Mutations in an antibody Fv designed against peptidyl-prolyl cis-trans isomerase cyp18

The target is the bacterial peptidyl-prolyl cis-trans isomerase cyp18: MSTVELNTSAGRIVLELNDAEAPKTVENFLAYVRSGHYDGTIFHRVISDFMIQGGGFTPDMQQKSTLAPIQNEADNGLRNDNYTVAMARTNDPHSATAQFFINVKDNAFLNHTSKTPNGWGYAVFGRVTEGQDVVDAIKGVKTGSSRGHQDVPVQPVVIESAKILG

The starting Fv, with its heavy and light chains each numbered sequentially, is: VH: QVQLQQSGPRLVRPSQTLSLTCAISGDSSSISTYAWSWIRQSPSRGLEWLGRTLYSSEWYNDYAVSVKSRITVNPDTSRNQFTLQLNSVTPEDTALYYCARQGDPFFDPYKQYWGQGTLVTVSS VL: QSALTQPASVSGSPGQSITISCTGTSSDIGLFNVVTWYQQHPDKAPKVLLYYVNRRRSGVSSRFSGSKSGNTASLTISGLQAEDQADYHCSSFSVEEPLVFGGGTKLTVL

Modelled complex:
């Protein structure tokens, strides 16, 4: 069971990862953590009754380069329940790279129902074990538009560092 | 910015095939990156989603149950366009037809771009 | 086919509040938190007003608000103005189709 610490401008968040259920997703996430990819990225998309999303953009809304996409592991039986962490992606179910989101509500509509574009869902690969109050503070920040993106925190919420814990 | 330009006949006889084209221009986005839909509008039925094409390792088509026996939506990557073919039309298929580019329904629902609409009349 | 159900028309006077309902089922609005509202002026394509039930698109007035209870979503327009006269549509994701629409509501500003 791998554990990652996110030190953010809003406080400390600790994620416990599902190595057994989401092995490719966890390996991919840890690769980004080890390379320092998440350091200096923001939670660029915050919707208080849905999720907080980050790991792809710097505070000036520039998207960072990524490794190759990974296979979607949403068929692993894990659910998009409150305080779980899952991979963001495009319409292509197998397009996840670096971006992730933390559910701030039980989002059952994101769960896998079939191996089709409509039903693939979003791959849960961990949960928040410390800092749920930090996540709750982030979900409530003021948001607006920035460079064609909606729901962007007006005051950036920065992931100052991401580290693998012992 | 992306622009969607529709073309095709405005009058079609019953039992014939309605064919419309949606040409994509502007923005550098690839047809294989997004979902591309046909939606029609009539006074009696309002807006109706007819079907879409999207790329996910291969091209997928989803069609509305009401038309799935008669509809084909085809991507054309070489011309950067996609088409609607609706077979065996009746006067009930008279509508204003829109093409649209749609973002991810769960993460980008506001990213929608619609064509100008093509009024197609089905009558003898 | 049972699309989402909207009233055919609604009217109000300037300054009033009006509400437009959009009723679906447990297979669409009741299951998914992905209700979109569109405004459509004559001879124009629909434009997104709200998404995720209650989020306003950039540039949309705070007079427009949304809510959902069970299988019913609602669009409320407060402080009604002449330019609000338009057709309003709702849509949702469903288990069977990625996009289902309501029948549309014509709003008349008296």
């Amino acid at each position: 069971m791998s554990t990652v610490e996110l030190n953010t401008s809003a406080g400390r968040i600790v994620l416990e990862l599902n190595d057994a259920e989401a092995p490719k997703t966890v390996e991919n996430f840890l690769a980004y953590v080890r390379s320092g990819h998440y350091d200096g990225t923001i939670f660029h998309r915050v919707i208080s009754d849905f999720m907080i999303q980050g790991g792809g953009f710097t505070p000036d809304m520039q998207q960072k380069s990524t490794l190759a996409p990974i296979q979607n592991e949403a068929d692993n039986g894990l659910r998009n329940d409150n305080y779980t962490v899952a991979m963001a992606r495009t319409n292509d179910p197998h397009s996840a790279t670096a971006q992730f989101f933390i559910n701030v509500k039980d989002n059952a509509f994101l769960n896998h129902t079939s191996k089709t574009p409509n039903g693939w869902g979003y791959a849960v690969f961990g949960r928040v074990t410390e800092g749920q109050d930090v996540v709750d503070a982030i979900k409530g920040v003021k948001t607006g538009s920035s460079r064609g993106h909606q729901d962007v925190p007006v005051q950036p919420v920065v992931i100052e560092s991401a580290k693998i814990l012992g | 910015q992306v622009q969607l330009q529709q073309s095709g006949p405005r009058l079609v006889r019953p039992s014939q095939t309605l064919s419309l084209t949606c040409a994509i221009s502007g923005d550098s986005s690839s047809i294989s990156t997004y979902a591309w839909s046909w939606i029609r509008q009539s006074p009696s039925r309002g807006l109706e989603w007819l079907g879409r094409t999207l790329y996910s390792s291969e091209w997928y088509n989803d069609y509305a149950v009401s038309v799935k026996s008669r509809i084909t939506v085809n991507p054309d990557t070489s011309r950067n366009q996609f088409t609607l073919q609706l077979n065996s039309v009746t006067p009930e298929d008279t509508a204003l037809y829109y093409c649209a580019r749609q973002g991810d329904p769960f993460f980008d629902p506001y990213k929608q771009y619609w064509g100008q609409g093509t009024l197609v009349t089905v009558s003898s | 086919q049972s699309a989402l159900t909207q009233p055919a028309s609604v009217s109000g006077s300037p300054g009033q509040s009006i509400t437009i309902s959009c009723t679906g089922t447990s297979s669409d609005i009741g299951l998914f938190n992905v209700v979109t509202w569109y405004q459509q002026h004559p001879d124009k394509a629909p434009k997104v007003l709200l998404y995720y039930v209650n989020r306003r698109r950039s540039g949309v007035s705070s007079r427009f608000s949304g809510s959902k209870s069970g299988n019913t979503a609602s669009l409320t327009i407060s402080g009604l103005q002449a330019e609000d006269q338009a057709d309003y549509h709702c849509s949702s994701f469903s288990v069977e189709e990625p996009l289902v629409f309501g029948g549309g509501t014509k709003l008349t500003v008296l």

All structures and effects on binding described here are computational predictions, and none has been measured.

The first design combines heavy S57R in CDR-H2 with light N54V in CDR-L2, and predicted binding is essentially unaffected. The serine grazes target H94, while the longer arginine also reaches target I70, Q71 and D92 without engaging any of them firmly. The valine, like the asparagine before it, only brushes target D49. The starting Fv remains the current lead.

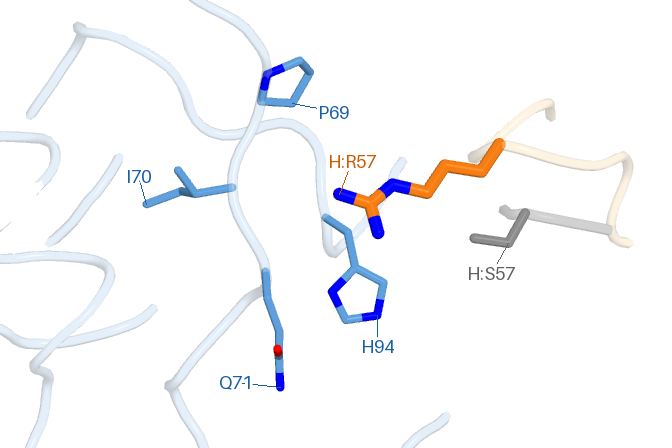
Heavy S57R, with the old side chain in gray, the new one in orange and target P69, I70, Q71 and H94 in blue. Dashes in these pictures mark polar contacts in a single prediction; some don't hold up in repeat predictions, and the text doesn't count them.

The binder bearing heavy F106H in CDR-H3 is predicted to perform like the current lead. Histidine lies against target F109, L110 and Y122, as phenylalanine does, and adds a hydrogen bond to Y122. That bond may offset the cost of placing a more polar ring on a hydrophobic surface. The mutation is not kept.

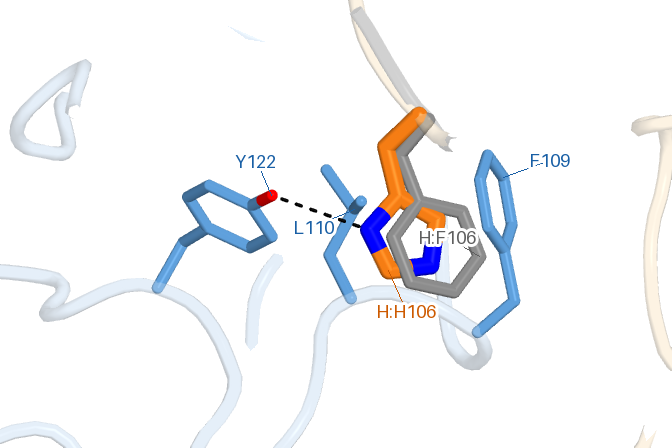
Heavy F106H with target F109, L110 and Y122.

The interaction made by the light E97W variant, altered in CDR-L3, keeps the modelled strength of the current lead. Glutamate makes only glancing contact with target N118, and tryptophan finds no stable partner. A large aromatic group presumably offers little without a surface to bury against, and the glutamate stays.

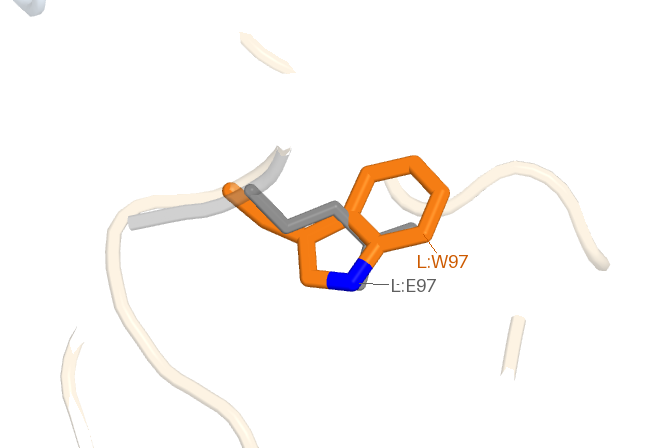
Light E97W, with no target residue close enough to be drawn.

Following heavy F107L/D108N in CDR-H3, the binder is expected to hold the target about as tightly as the current lead. Leucine preserves the backbone hydrogen bond to target R45 and the contacts with F50, F101 and Y122, while exchanging M51 and L110 for A88. Heavy residue 108 is marginal to target R45 in either form, and light R55 loses its salt bridge with target D49. The pair is not adopted.

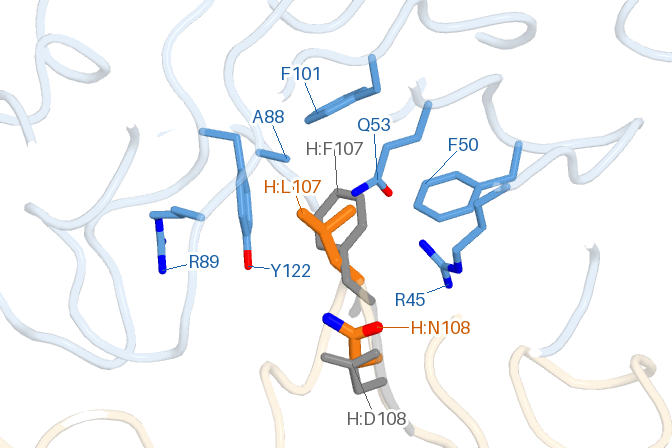
Heavy F107L/D108N with target R45, F50, Q53, A88, R89, F101 and Y122.

Here light F93A in CDR-L3 is examined, and computed binding is little changed. Removing the ring ends its contact with target N118. Heavy F106 picks up that residue while losing target L110 and Y122, and heavy D104 gains a backbone hydrogen bond to target N91. These adjustments may compensate for the missing ring. The current lead stands.

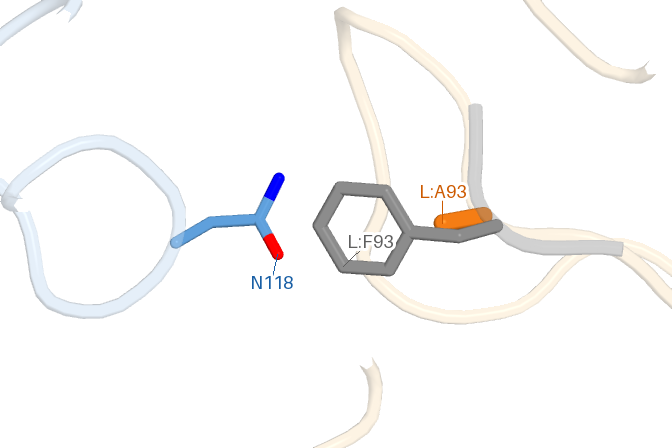
Light F93A with target N118.

The binder bearing light Y52V in CDR-L2 is predicted to underperform the current lead. Tyrosine hydrogen-bonds to target R45 and rests against I47 and F50, whereas valine makes no lasting contact, probably because it is too short to reach this hydrophobic patch. Heavy F107 also loses target L110, and light F32 loses target F109. The tyrosine is retained.

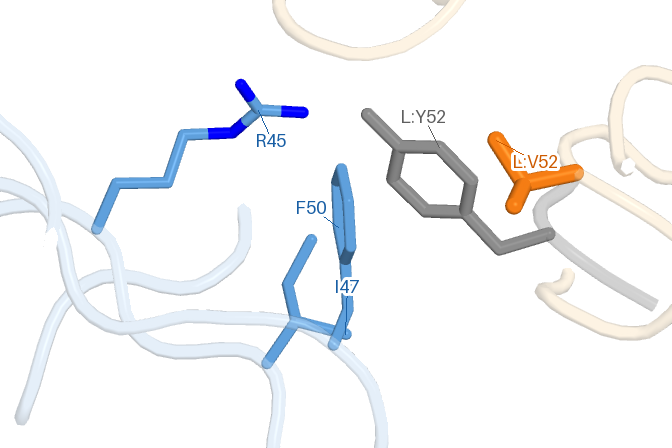
Light Y52V with target R45, I47 and F50.

With heavy Y34T in CDR-H1 and light F32W in CDR-L1, the modelled interaction loses strength against the current lead. Threonine turns a faint contact with target N91 into a hydrogen bond, and tryptophan meets target F109 as phenylalanine does. Heavy R52 gains a hydrogen bond to target N118, but light F93 leaves that residue and light R55 loses its salt bridge with target D49. Both losses are tolerated in earlier designs, so the contacts do not readily explain the decline. Neither mutation is kept.

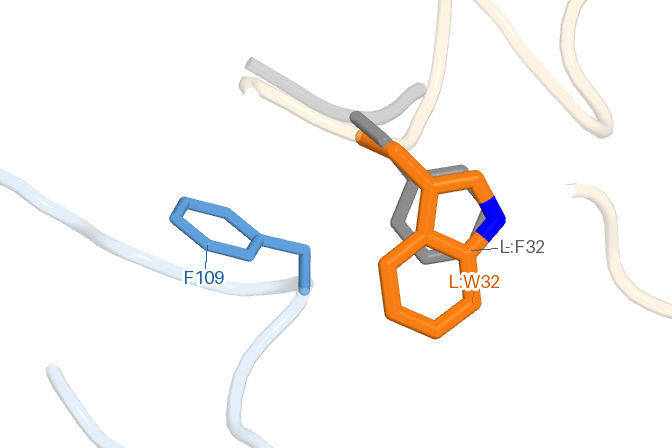
Light F32W with target F109.

Following light R55S/F93N, in CDR-L2 and CDR-L3, the Fv is expected to bind about as tightly as the current lead. Serine gives up the arginine's hydrogen bond to target S48 and salt bridge with D49, and only skims I47. Asparagine replaces the ring's packing against target N118 with a hydrogen bond. Either the arginine contributes little or the new bond makes up for it, and the pair is set aside.

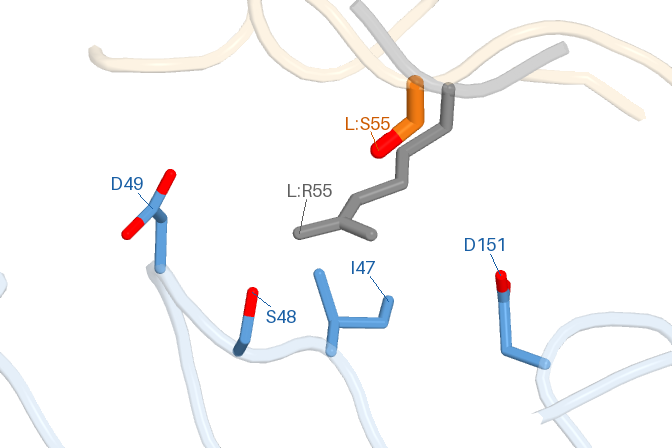
Light R55S with target I47, S48, D49 and D151.

Here light Y52F/N54M in CDR-L2 is examined, and predicted binding is largely unaffected. Phenylalanine lacks the hydroxyl that bonds to target R45 but still covers I47 and F50. Methionine stays peripheral to target D49, and heavy F107 loses target L110. Set beside the valine result, this suggests that the ring at light 52 matters more than its hydroxyl. The current lead is unchanged.

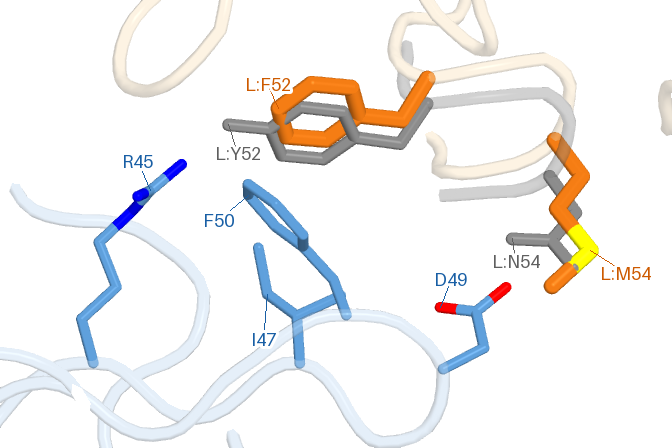
Light Y52F/N54M with target R45, I47, D49 and F50.

The binder bearing heavy F107L in CDR-H3 and light R57L in CDR-L2 is predicted to outperform the current lead. Heavy L107 keeps the backbone hydrogen bond to target R45 and the contact with Y122, gaining A88 while relinquishing F50, M51, F101 and L110. Light L57 settles against target Q150, which the arginine scarcely reaches, and light R55 loses its salt bridge with target D49. Because heavy F107L brings no gain alongside D108N, the new Q150 contact is a plausible cause, although neither mutation is tested alone. Both are carried forward in the new current lead.

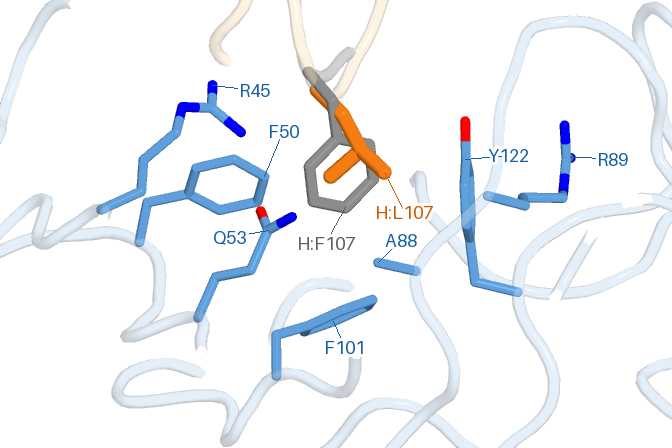
Heavy F107L with target R45, F50, Q53, A88, R89, F101 and Y122.

The interaction made by the variant with heavy S56Q in CDR-H2 and light Y52M in CDR-L2 loses a great deal of predicted strength against the current lead. Glutamine trades the serine's hydrogen bond to target D92 for contact with P93. Methionine retains target F50 but neither I47 nor the bond to R45, while heavy D104 gains a backbone hydrogen bond to target N91. The result fits a need for a ring at light 52, but the lost D92 bond may also contribute. Both mutations are discarded.

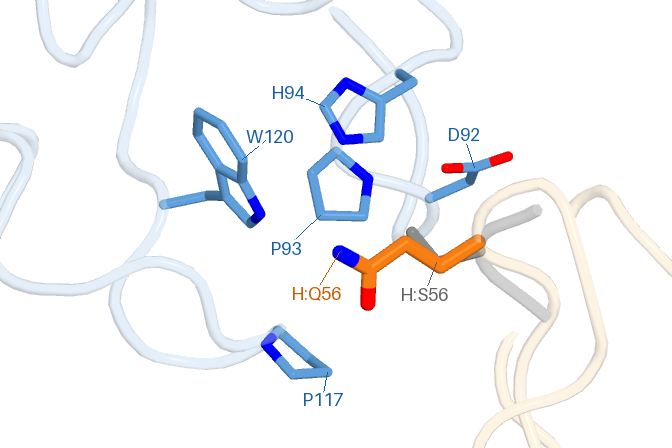
Heavy S56Q with target D92, P93, H94, P117 and W120.

Following heavy Y110P in CDR-H3, the Fv is expected to bind far less tightly than the current lead. Tyrosine lies along target Q150 and hydrogen-bonds to its backbone, whereas proline has no persistent contact and may also distort the loop by restricting its backbone. Heavy P109 now meets target R45, and heavy L54 and D104 engage target N91, apparently without making up the loss. The proline is not kept.

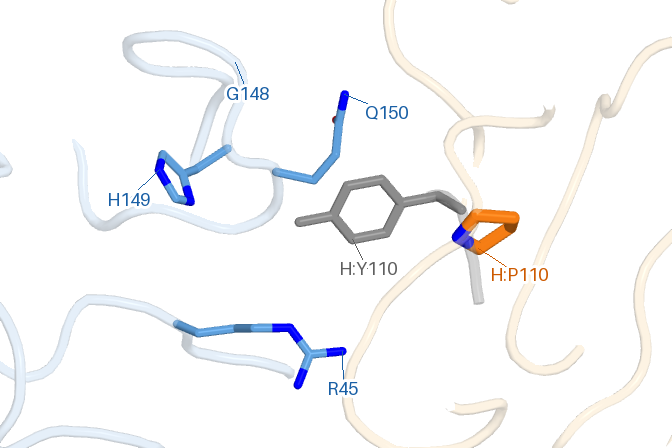
Heavy Y110P with target R45, G148, H149 and Q150.

Here heavy G103R in CDR-H3 is examined, and computed binding is diminished. The position goes from a slight contact with target N91 to a backbone hydrogen bond, but neighbouring heavy D104 loses the salt bridge it makes with target R89 in the current lead. The added positive charge, or the loss of glycine's flexibility, may disturb that pairing. The glycine stays.

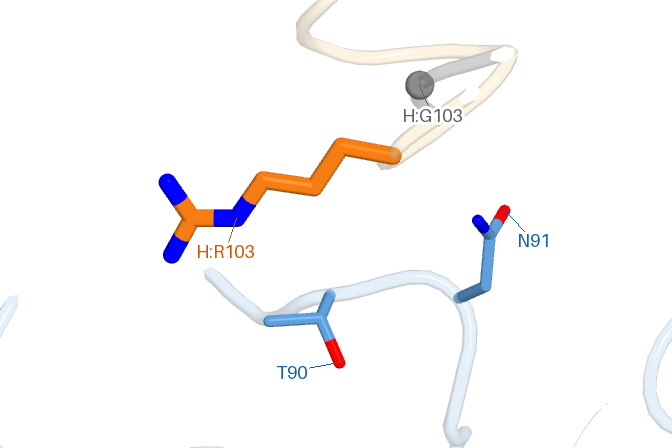
Heavy G103R with target T90 and N91.

The binder bearing heavy Q102L in CDR-H3 is predicted to outperform the current lead. Both residues make a backbone hydrogen bond to target N91, so their own contacts do not account for the gain. Elsewhere, heavy A35 closes against target N91 and light V95 forms a backbone hydrogen bond to target N118, which suggests that leucine acts indirectly on how the loops sit. This design becomes the current lead.

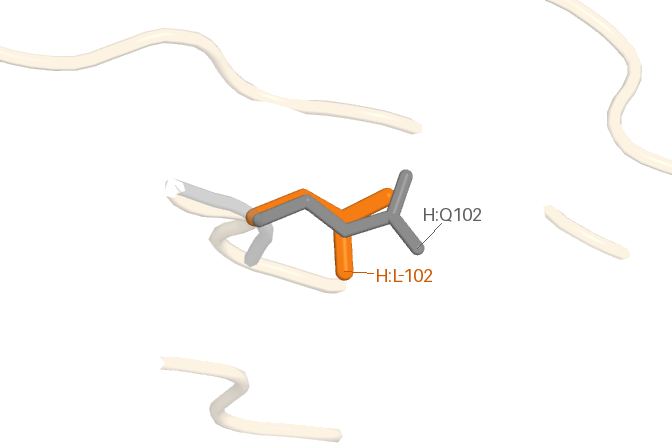
Heavy Q102L, with no target residue near enough to be drawn.

The interaction made by the heavy A35D variant, altered in CDR-H1, keeps the modelled strength of the current lead. Aspartate sits against target N91 as alanine does, and its charge finds no partner on the target. The backbone hydrogen bond to N91 passes from heavy L102 to heavy G103, and light V95 loses its bond to target N118. The alanine is retained.

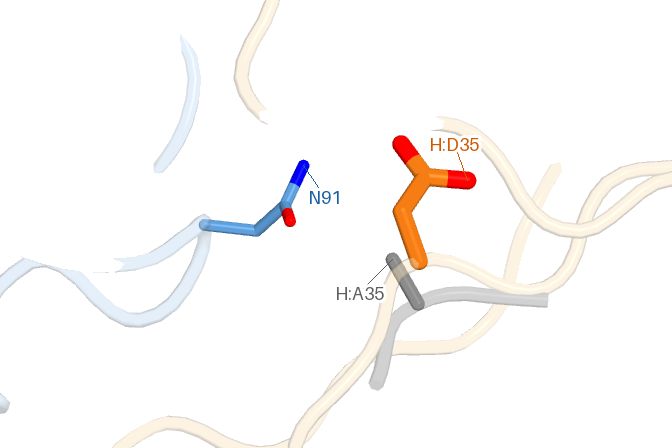
Heavy A35D with target N91.

Following light Y51L, a framework mutation, the Fv is expected to bind far less tightly than the current lead. Tyrosine contacts target Q150 and D151 and hydrogen-bonds to the latter, while leucine, shorter and without a hydroxyl, holds neither. The salt bridges from heavy D104 to target R89 and from heavy D108 to target R45 also disappear, as does the bond from heavy L102 to target N91. New heavy-chain contacts with target R45, N91 and F101 seem insufficient to compensate, and the mutation is rejected.

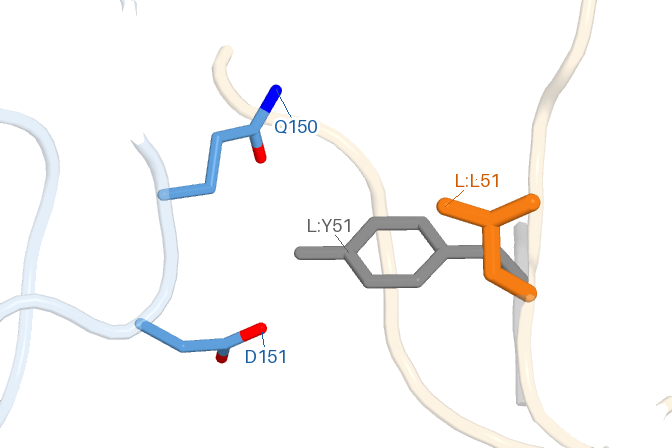
Light Y51L with target Q150 and D151.

Here heavy Y110E in CDR-H3 is examined, and predicted binding is enhanced over the current lead. Glutamate gives up the hydrogen bond to the backbone of target Q150 but, unlike proline, stays against that residue. It also forms a salt bridge with target R45 as heavy D108 loses its own. Heavy D104 gains packing with target Y122, and heavy L107 with target F101. Pairing with the arginine while still covering Q150 probably explains the gain, and the mutation is kept.

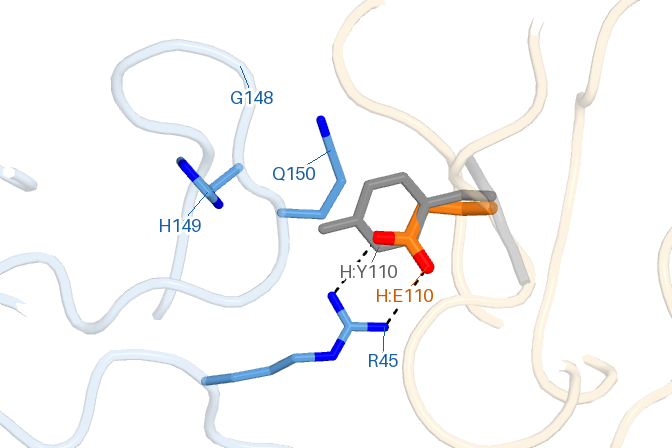
Heavy Y110E with target R45, G148, H149 and Q150.

The best design overall carries heavy Q102L/F107L/Y110E and light R57L. It is predicted to bind far better than the starting Fv, with a confidently modelled interface.

Its sequence is: VH: QVQLQQSGPRLVRPSQTLSLTCAISGDSSSISTYAWSWIRQSPSRGLEWLGRTLYSSEWYNDYAVSVKSRITVNPDTSRNQFTLQLNSVTPEDTALYYCARLGDPFLDPEKQYWGQGTLVTVSS VL: QSALTQPASVSGSPGQSITISCTGTSSDIGLFNVVTWYQQHPDKAPKVLLYYVNRRLSGVSSRFSGSKSGNTASLTISGLQAEDQADYHCSSFSVEEPLVFGGGTKLTVL

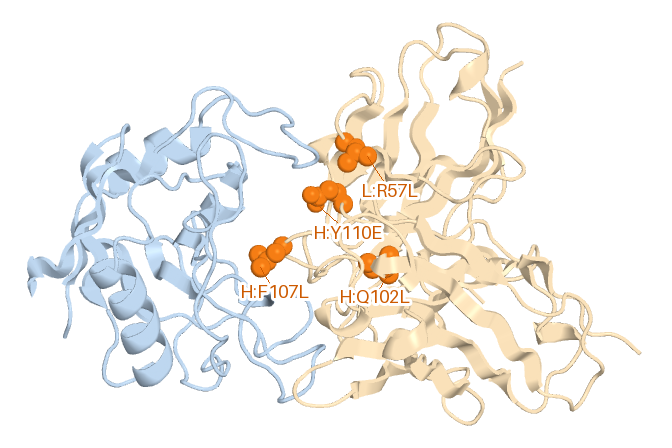
The whole final complex, with the target in pale blue, the binder in pale orange and the side chains that differ from the start as orange spheres.

The predictions favor a binder that surrounds target Q150 and D151, using tyrosine at light 51, leucine at light 57 and a glutamate at heavy 110 that also pairs with target R45. They favor an aromatic ring at light 52 over target I47 and F50. In CDR-H3, the preferred arrangement has leucine at heavy 102, glycine at 103 and an aspartate at 104 facing target R89. Heavy 106 accepts phenylalanine or histidine, and heavy 107 phenylalanine or leucine, against the hydrophobic surface around target Y122.

The predictions argue against leucine at light 51, non-aromatic replacements at light 52, proline at heavy 110 and arginine at heavy 103. Heavy S56Q, heavy Y34T and light F32W warrant caution, although each appears only as part of a pair. The changes tried at heavy 35 and 57 and at light 54, 55, 93 and 97 offer no predicted gain, so the priority is to preserve the contacts around target R45, I47, F50, R89, Q150 and D151.